Scientist: The target is the PUA domain of glutamate 5-kinase from Streptococcus pneumoniae: QGSIWVDKGAAEALSQHGKSLLLSGIVEAEGAFSYGDIVTVFDKESGKSLGKGRVQFGASALEDMLRSQKAKGVLIYRDDW

The starting antibody Fv, numbered sequentially along each chain, is: VH: EVQLVESGGGLVQPGGSLRLSCAASGFDIYYYAIHWVRQAPGKGLEWVAYIRIEGSSKYYADSVKGRFTISADTSKNTAYLQMNSLRAEDTAVYYCARAEEIEDDYTGAEEYIAYWGQGTLVTVSS VL: DIQMTQSPSSLSASVGDRVTITCRASQSIFDLLAWYQQKPGKAPKLLIYSANKLESGVPSRFSGSRSGTDFTLTISSLQPEDFATYYCQQDYKSPRTFGQGTKVEIK

Backbone model:
């Protein structure tokens, strides 16, 4: 139901290094989703889908955390990818 | 100082149950994955399960799925492994361990098992 | 499941020798591999994480490397305290899996 766009560093970490997606790598979130939902993750630069994963935060919580500029934590753990 | 202390091991008959405890100190288990790894006498290491409380994740090895349950009580800073329907092949020293999480310079994280307890022996024998 | 094939199962070496131990993953695990040292009656001790990163407090004679799905632990000059069993472990996906172990014995 939801979409997450990530920066170049996060895209590389996910696709080339098999790592978890950090909040710090998120550029934009779109759509309605809750904690535990599966979302699609896109590389912002290329527009390509990087995959899907289970999120640790719903859309509104994520937007609030991104606005704070102090967002720390993991959005999608690698076992949930 | 990060410490993990296992307890609850002992001798049990096949089909029996035991609950192992992993008492943590020096950190809050809420924020870290806690793993159980076992080692049969004279054998290698076998991963059993982990729990990550922050994130509500639990994973199990196929050999224990349906028989073992991992849990935690944050008020006691303790993780647990409930072992039911025990078999002879479950005989092992059971270690609890804490993962370390590192963030690279960009926007990724990785985990690895970094800190280990000293283990508790479980013997399943008639 | 990701299988980790470790070799050799044992080796004999003298103090001062260069020792190499290899571990092969059955599929890509990127750099997400750790190496552990275990002495009899003791818990494993982390040496290397992320294939080639040395854990704090571990002597620099230990190093790790990766080529594709092949990983190597090297001890550049074996010391008396290095006689132990070594395990690799993939950190990429559950279930986490270990290699079978390599026992390093005194010659």
């Amino acid at each position: 139901q939801g979409s997450i766009w990530v920066d170049k560093g996060a895209a590389e970490a996910l696709s080339q290094h098999g790592k978890s997606l950090l909040l710090s790598g998120i550029v934009e979130a779109e759509g309605a989703f809750s904690y535990g939902d599966i979302v699609t993750v896109f590389d912002k630069e290329s527009g390509k889908s990087l995959g899907k994963g289970r999120v640790q935060f719903g859309a509104s919580a994520l937007e609030d955390m991104l606005r704070s500029q102090k967002a720390k934590g993991v959005l999608i753990y690698r076992d949930d990818w | 100082e990060v410490q993990l202390v296992e307890s609850g091991g002992g001798l049990v008959q096949p089909g029996g149950s035991l609950r192992l405890s992993c008492a943590a100190s020096g950190f809050d288990i809420y924020y870290y994955a806690i793993h159980w790894v076992r080692q049969a006498p004279g054998k290698g290491l076998e991963w059993v399960a982990y729990i990550r409380i922050e994130g509500s994740s639990k994973y199990y090895a196929d050999s224990v799925k349906g028989r073992f349950t991992i849990s935690a009580d944050t008020s006691k800073n303790t993780a647990y492994l409930q072992m039911n329907s025990l078999r002879a092949e479950d005989t092992a020293v059971y270690y609890c361990a804490r993962a370390e999480e590192i963030e690279d310079d960009y926007t990724g994280a990785e985990e690895y098992i970094a800190y280990w307890g000293q283990g508790t022996l479980v013997t399943v024998s008639s | 499941d990701i299988q980790m094939t470790q070799s050799p199962s044992s080796l004999s070496a003298s103090v001062g020798d260069r020792v190499t131990i290899t571990c092969r993953a059955s599929q890509s695990i990127f750099d997400l591999l750790a190496w552990y040292q275990q002495k009899p009656g003791k818990a494993p001790k982390l040496l290397i994480y992320s294939a080639n990163k040395l854990e704090s407090g571990v002597p620099s004679r230990f190093s790790g490397s990766r080529s594709g799905t092949d990983f190597t632990l090297t001890i550049s000059s074996l010391q008396p305290e290095d006689f132990a069993t070594y395990y690799c472990q993939q950190d990429y996906k559950s279930p986490r899996t270990f290699g079978q172990g390599t026992k390093v014995e005194i010659k």

All structures and binding outcomes here are computed predictions, not laboratory measurements.

The first round changes R to G at VL position 96, where the arginine forms a salt bridge with target D79. Is that an improvement?

Colleague: No, a predicted regression, with no reliable binding pose. Losing the positive charge beside target D79 is the likely cause. The starting design remains the parent.

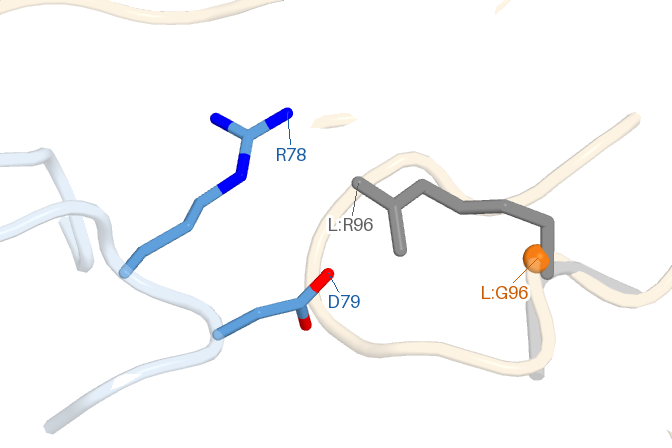
R to G at VL position 96, with the old side chain gray, the new one orange, and target R78 and D79 blue. Only one of the repeated predictions is pictured each time, with dashes for its possible hydrogen bonds; the discussion ignores those that don't recur across predictions.

Scientist: Next come R to F at VH position 52, A to E at VH 109, and S to N at VL 94. The arginine rests against target Y77, the alanine pairs backbones with target S20 and touches L22, and the serine hydrogen-bonds to target D79. Does this undermine the parent?

Colleague: Yes, predicted binding falls sharply, and no dependable pose emerges. Three contact points change together, so none can be singled out.

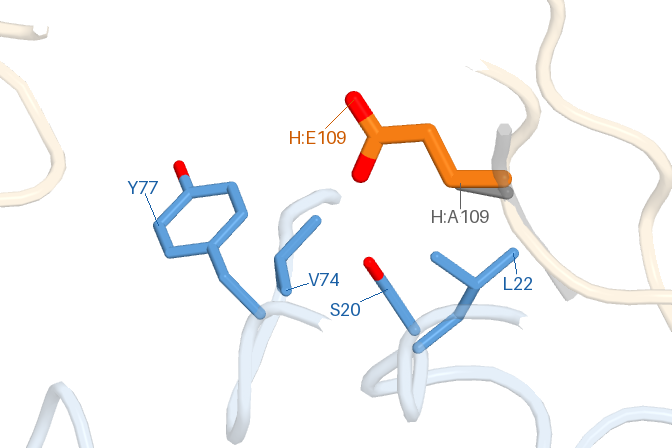
A to E at VH position 109, near target S20, L22, V74 and Y77.

Scientist: Take T to Y at VH position 107, G to V at VH 108, and F to D at VL 30. The VH residues only graze the target around A13, while the phenylalanine lies against target Q16, H17 and G18. Does binding survive intact?

Colleague: No, it is predicted to weaken. Yet the tyrosine pairs backbones with target L22, the valine packs around target A13 and L14, and the aspartate forms a salt bridge with target K19. VL S94 loses its backbone bond to target D79, so fitting the extra bulk may disturb contacts elsewhere.

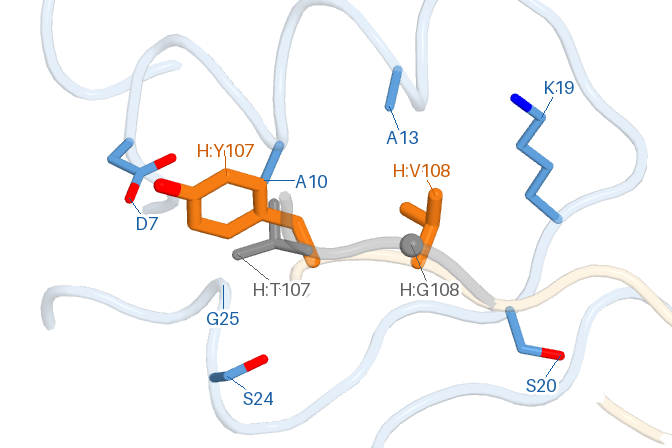
T to Y at VH position 107 and G to V at VH 108, near target D7, A10, A13 and K19.

Scientist: What about Y to W at VH position 50, D to Y at VH 104, and D to N at VL 91? Only VH Y50 has a steady contact, packing and hydrogen-bonding with target D79. Any improvement?

Colleague: No, modelled binding regresses and the pose is uncertain. Losing the hydroxyl beside target D79 may contribute.

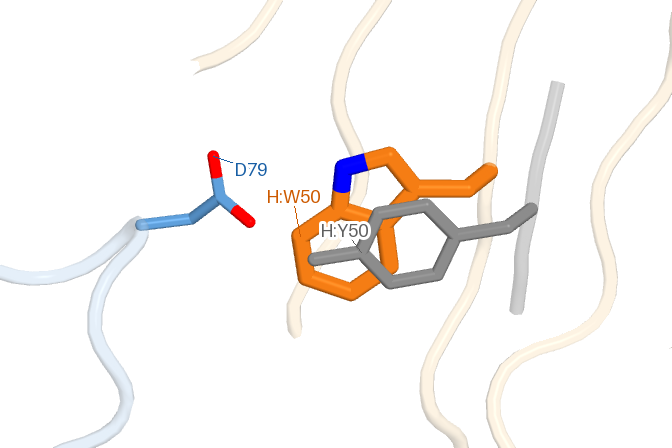
Y to W at VH position 50, beside target D79.

Scientist: Now S to N at VH position 57, F to Y at VL 30, and S to T at VL 94. The originals contact target R54, Q16 through G18, and D79, respectively. Do these mutations undermine the parent?

Colleague: Yes, in the prediction they do. They look conservative, but there is no trustworthy pose to show which is responsible.

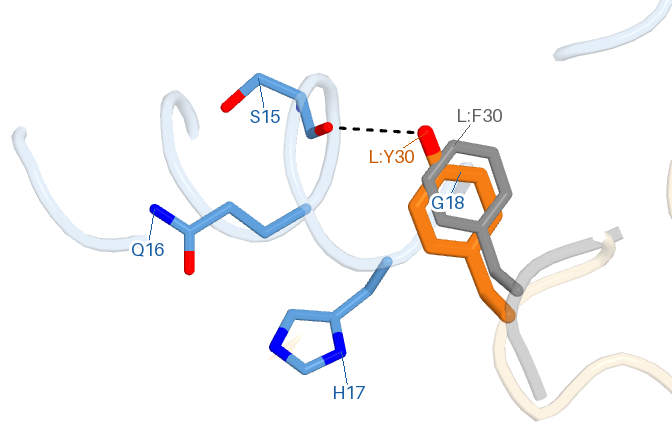
F to Y at VL position 30, near target S15 through G18.

Scientist: Consider Y to W at VH position 106, F to Q at VL 30, and D to H at VL 31. The tyrosine brushes target G9, the phenylalanine covers target Q16 through G18, and the aspartate has no steady partner. Does binding survive?

Colleague: No, it is predicted to weaken greatly, with no convincing placement. Lost aromatic packing could contribute, but the cause is unresolved.

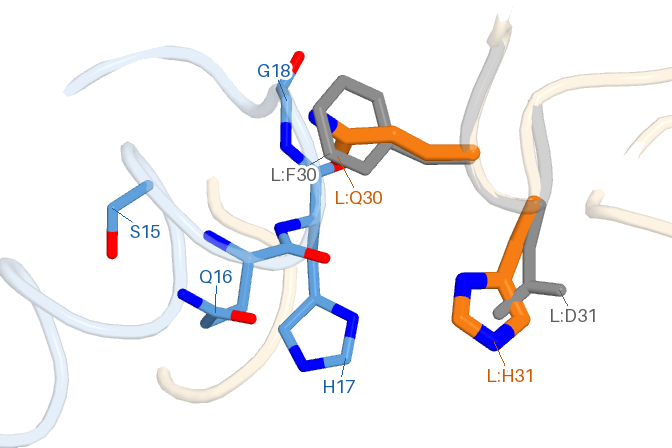
F to Q at VL position 30 and D to H at VL 31, laid onto the parent's pose near target S15 through G18.

Scientist: Next are S to A at VH position 56, Y to F at VH 59, and R to V at VL 96. The serine bonds to target Y35, the tyrosine to target D79 and D80, and the arginine to target D79. An improvement?

Colleague: No, a large predicted regression, without a settled pose. All three lose polar groups, and stripping partners from the target's aspartates is plausibly costly.

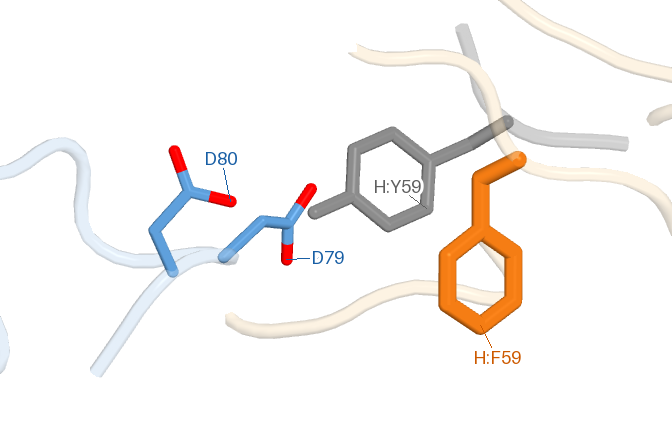
Y to F at VH position 59, beside target D79 and D80.

Scientist: Does D to E at VL position 91, which has no steady target contact, undermine the parent?

Colleague: No, predicted binding keeps pace. The glutamate keeps the charge and finds no steady partner either. It is not carried forward.

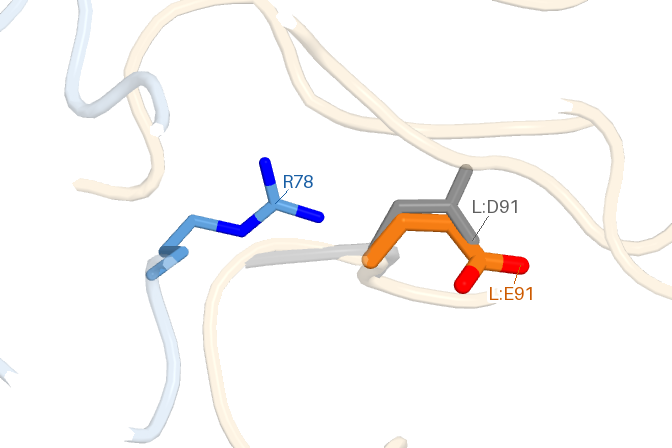
D to E at VL position 91, near target R78.

Scientist: Does binding survive K to G at VL position 93, where the lysine just grazes target D79?

Colleague: No, it weakens in the model. VL Y92 gains a hydrogen bond to target R78, but VL S94 loses its backbone bond to target D79. Glycine may loosen this loop.

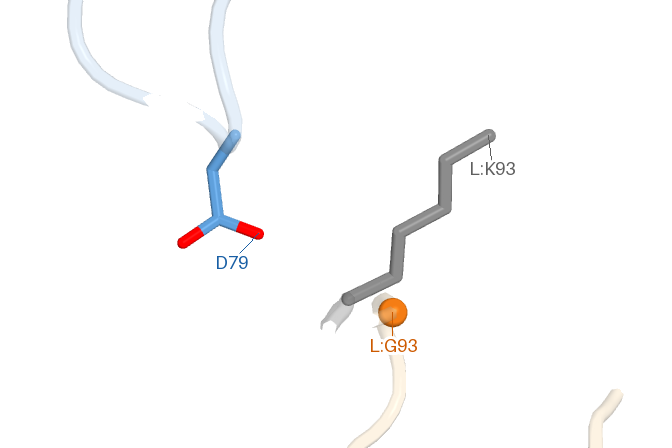
K to G at VL position 93, near target D79.

Scientist: Then A to E at VH position 33 and Y to F at VL 92. The alanine has no steady contact, and the tyrosine packs against target G18 and R78. Is this an improvement?

Colleague: Yes, a predicted improvement, and it becomes the parent. The phenylalanine keeps that packing, while the glutamate has no steady partner. VH E111 now meets target Y77, and VH S56 loses its bond to target Y35. These contacts don't clearly explain the gain.

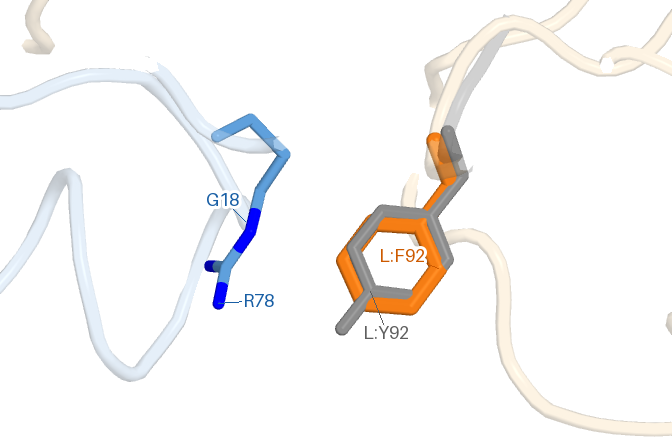
Y to F at VL position 92, near target G18 and R78.

Scientist: Now Y to K at VH position 59 and Y to S at VH 106. The first tyrosine bonds to target D79 and D80, and the second skims target G9, A10 and A13. Do they undermine the new parent?

Colleague: No, computed binding keeps pace, and the parent stays. The lysine packs against target D79 and forms a salt bridge with D80, perhaps offsetting the lost hydrogen bonds.

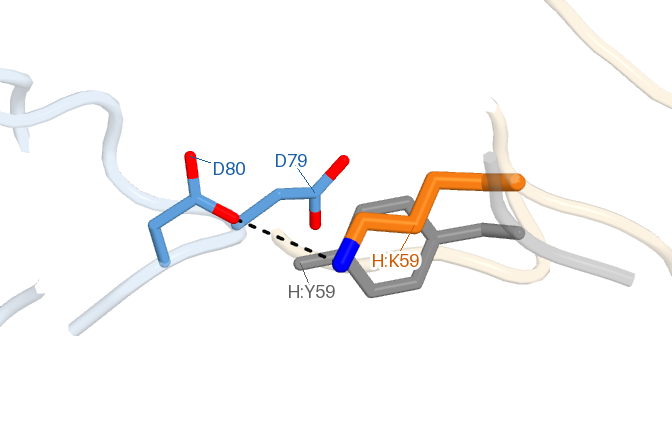
Y to K at VH position 59, beside target D79 and D80.

Scientist: Take S to T at VL position 94 alone. The serine bonds to target D79 through both backbone and side chain. Does binding survive intact?

Colleague: No, it is expected to weaken. Threonine keeps the backbone bond but trades the other for packing, probably a poor exchange beside a carboxylate. VH E33 also comes near target D79, a like charge.

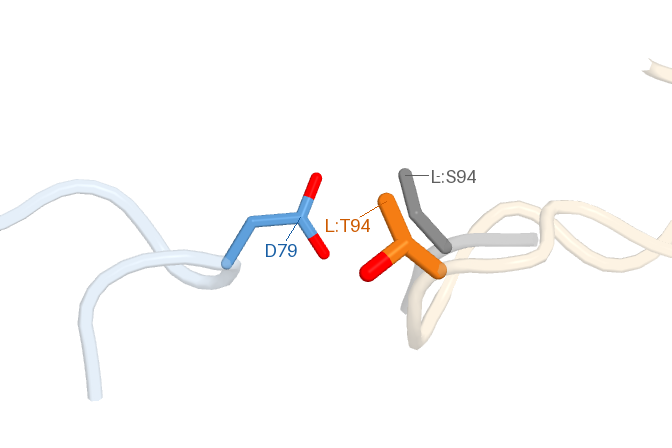
S to T at VL position 94, beside target D79.

Scientist: What of Y to D at VH position 106, A to D at VH 114, and F to E at VL 30? The tyrosine skims the target helix around A10, the alanine has no steady contact, and the phenylalanine covers target Q16 through G18. An improvement?

Colleague: No, predicted binding is neither better nor worse, so the parent stays. The glutamate bonds to target H17 and touches K19, while VH A109 loses its backbone pairing with target S20. Gains and losses may cancel.

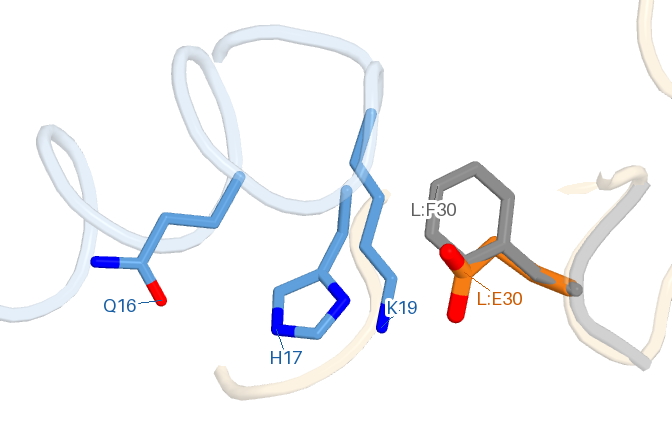
F to E at VL position 30, with the parent laid onto the new pose near target Q16, H17 and K19.

Scientist: Next is S to N at VH position 57 alone. In this parent, the serine bonds to target R54 and D80. Does that undermine binding?

Colleague: No, it holds level in the prediction, and the parent is unchanged. Asparagine keeps only the bond to target D80, but a new backbone bond from VH A109 to target R78 may compensate.

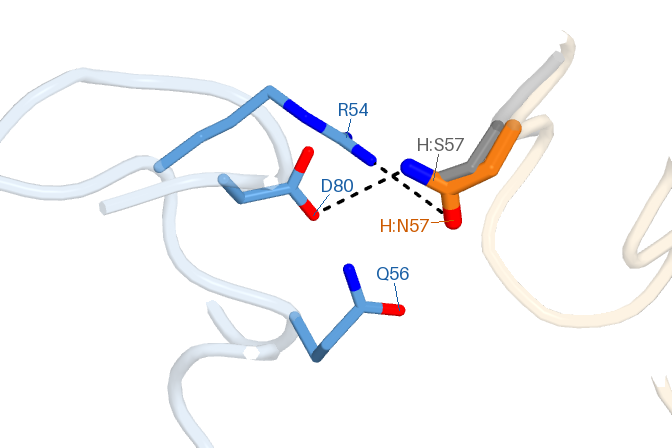
S to N at VH position 57, near target R54, Q56 and D80.

Scientist: Does binding survive T to G at VH position 107, where the threonine lightly touches target G9, A13 and K19?

Colleague: Yes, and it is predicted to improve, making this the parent. The glycine pairs backbones with target L22, and VH Y106 does so with target A10. Removing the branched side chain probably lets the loop settle closer.

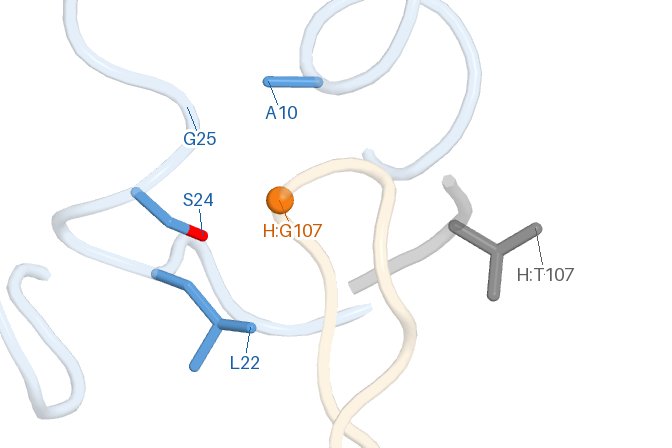
T to G at VH position 107, with the previous parent laid onto the new pose near target A10, L22, S24 and G25.

Scientist: Now G to V at VH position 108, E to Q at VH 110, and F to D at VL 30. The glycine grazes the target around A13 and S20, the glutamate forms a salt bridge with target K19, and the phenylalanine covers target Q16 through G18. An improvement?

Colleague: Yes, modelled binding improves, and all three carry forward. The valine packs against target A10, A13, L14 and K19. The glutamine rests on target K19, the aspartate forms a salt bridge with it, and VH E33 gains one with target R78. No single mutation can take the credit. The same valine and aspartate accompanied VH Y107 in a setback, so context probably matters.

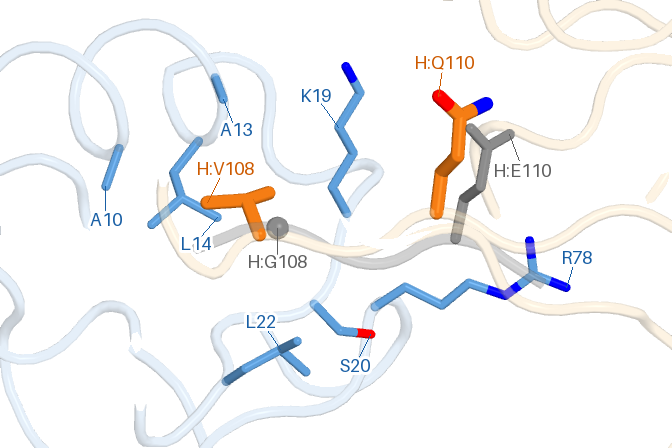
G to V at VH position 108 and E to Q at VH 110, near target A10, A13, L14 and K19.

Scientist: Does G to S at VH position 107, where the glycine pairs backbones with target L22, undermine the parent?

Colleague: Yes, predicted binding drops sharply. Serine keeps that pairing and bonds to target S24, but VH E103 loses its own bond there, and VH Y106 comes off target A10. A side chain may crowd the loop, though the contacts hardly explain so large a drop.

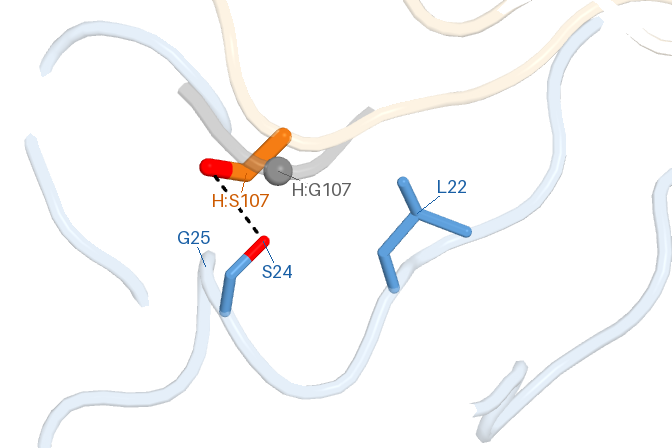
G to S at VH position 107, near target L22, S24 and G25.

Scientist: Which design is best overall?

Colleague: The one carrying VH E33, G107, V108 and Q110 with VL D30 and F92. It is predicted to bind far better than the start, with a confidently modelled interface: VH: EVQLVESGGGLVQPGGSLRLSCAASGFDIYYYEIHWVRQAPGKGLEWVAYIRIEGSSKYYADSVKGRFTISADTSKNTAYLQMNSLRAEDTAVYYCARAEEIEDDYGVAQEYIAYWGQGTLVTVSS VL: DIQMTQSPSSLSASVGDRVTITCRASQSIDDLLAWYQQKPGKAPKLLIYSANKLESGVPSRFSGSRSGTDFTLTISSLQPEDFATYYCQQDFKSPRTFGQGTKVEIK

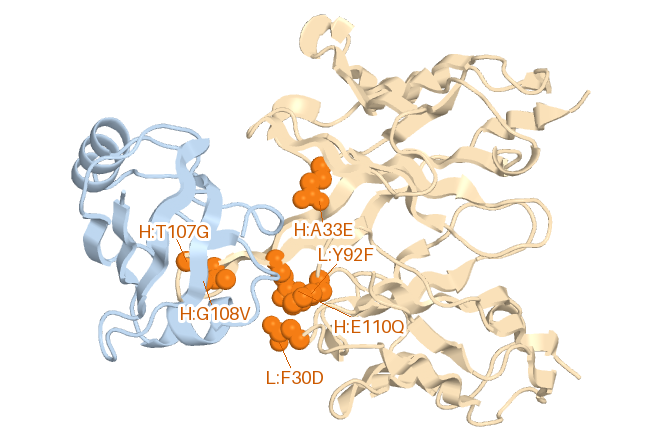
The final complex, with the target pale blue, the binder pale orange, and side chains that differ from the start as orange spheres.

Scientist: What does this target want from a binder?

Colleague: The predictions favor hydrogen-bond donors and positive charge around target D79 and D80, supplied by VH Y50 and Y59 and VL S94 and R96. Lysine appears tolerable at VH 59, as does asparagine at VH 57. They also favor acids facing the target's basic residues: VL D30 and D31 at K19, and VH E33 and VL D91 at R78.

In the best model, VH G107 and A109 pair backbones with target L22 and S20, VH V108 sets a compact hydrophobic group against the neighboring helix, and VL F92 lays a ring over target Q16 through G18.

The predictions argue against removing polar partners of target D79, putting threonine at VL 94 or glycine at VL 93, and giving VH 107 even a small side chain.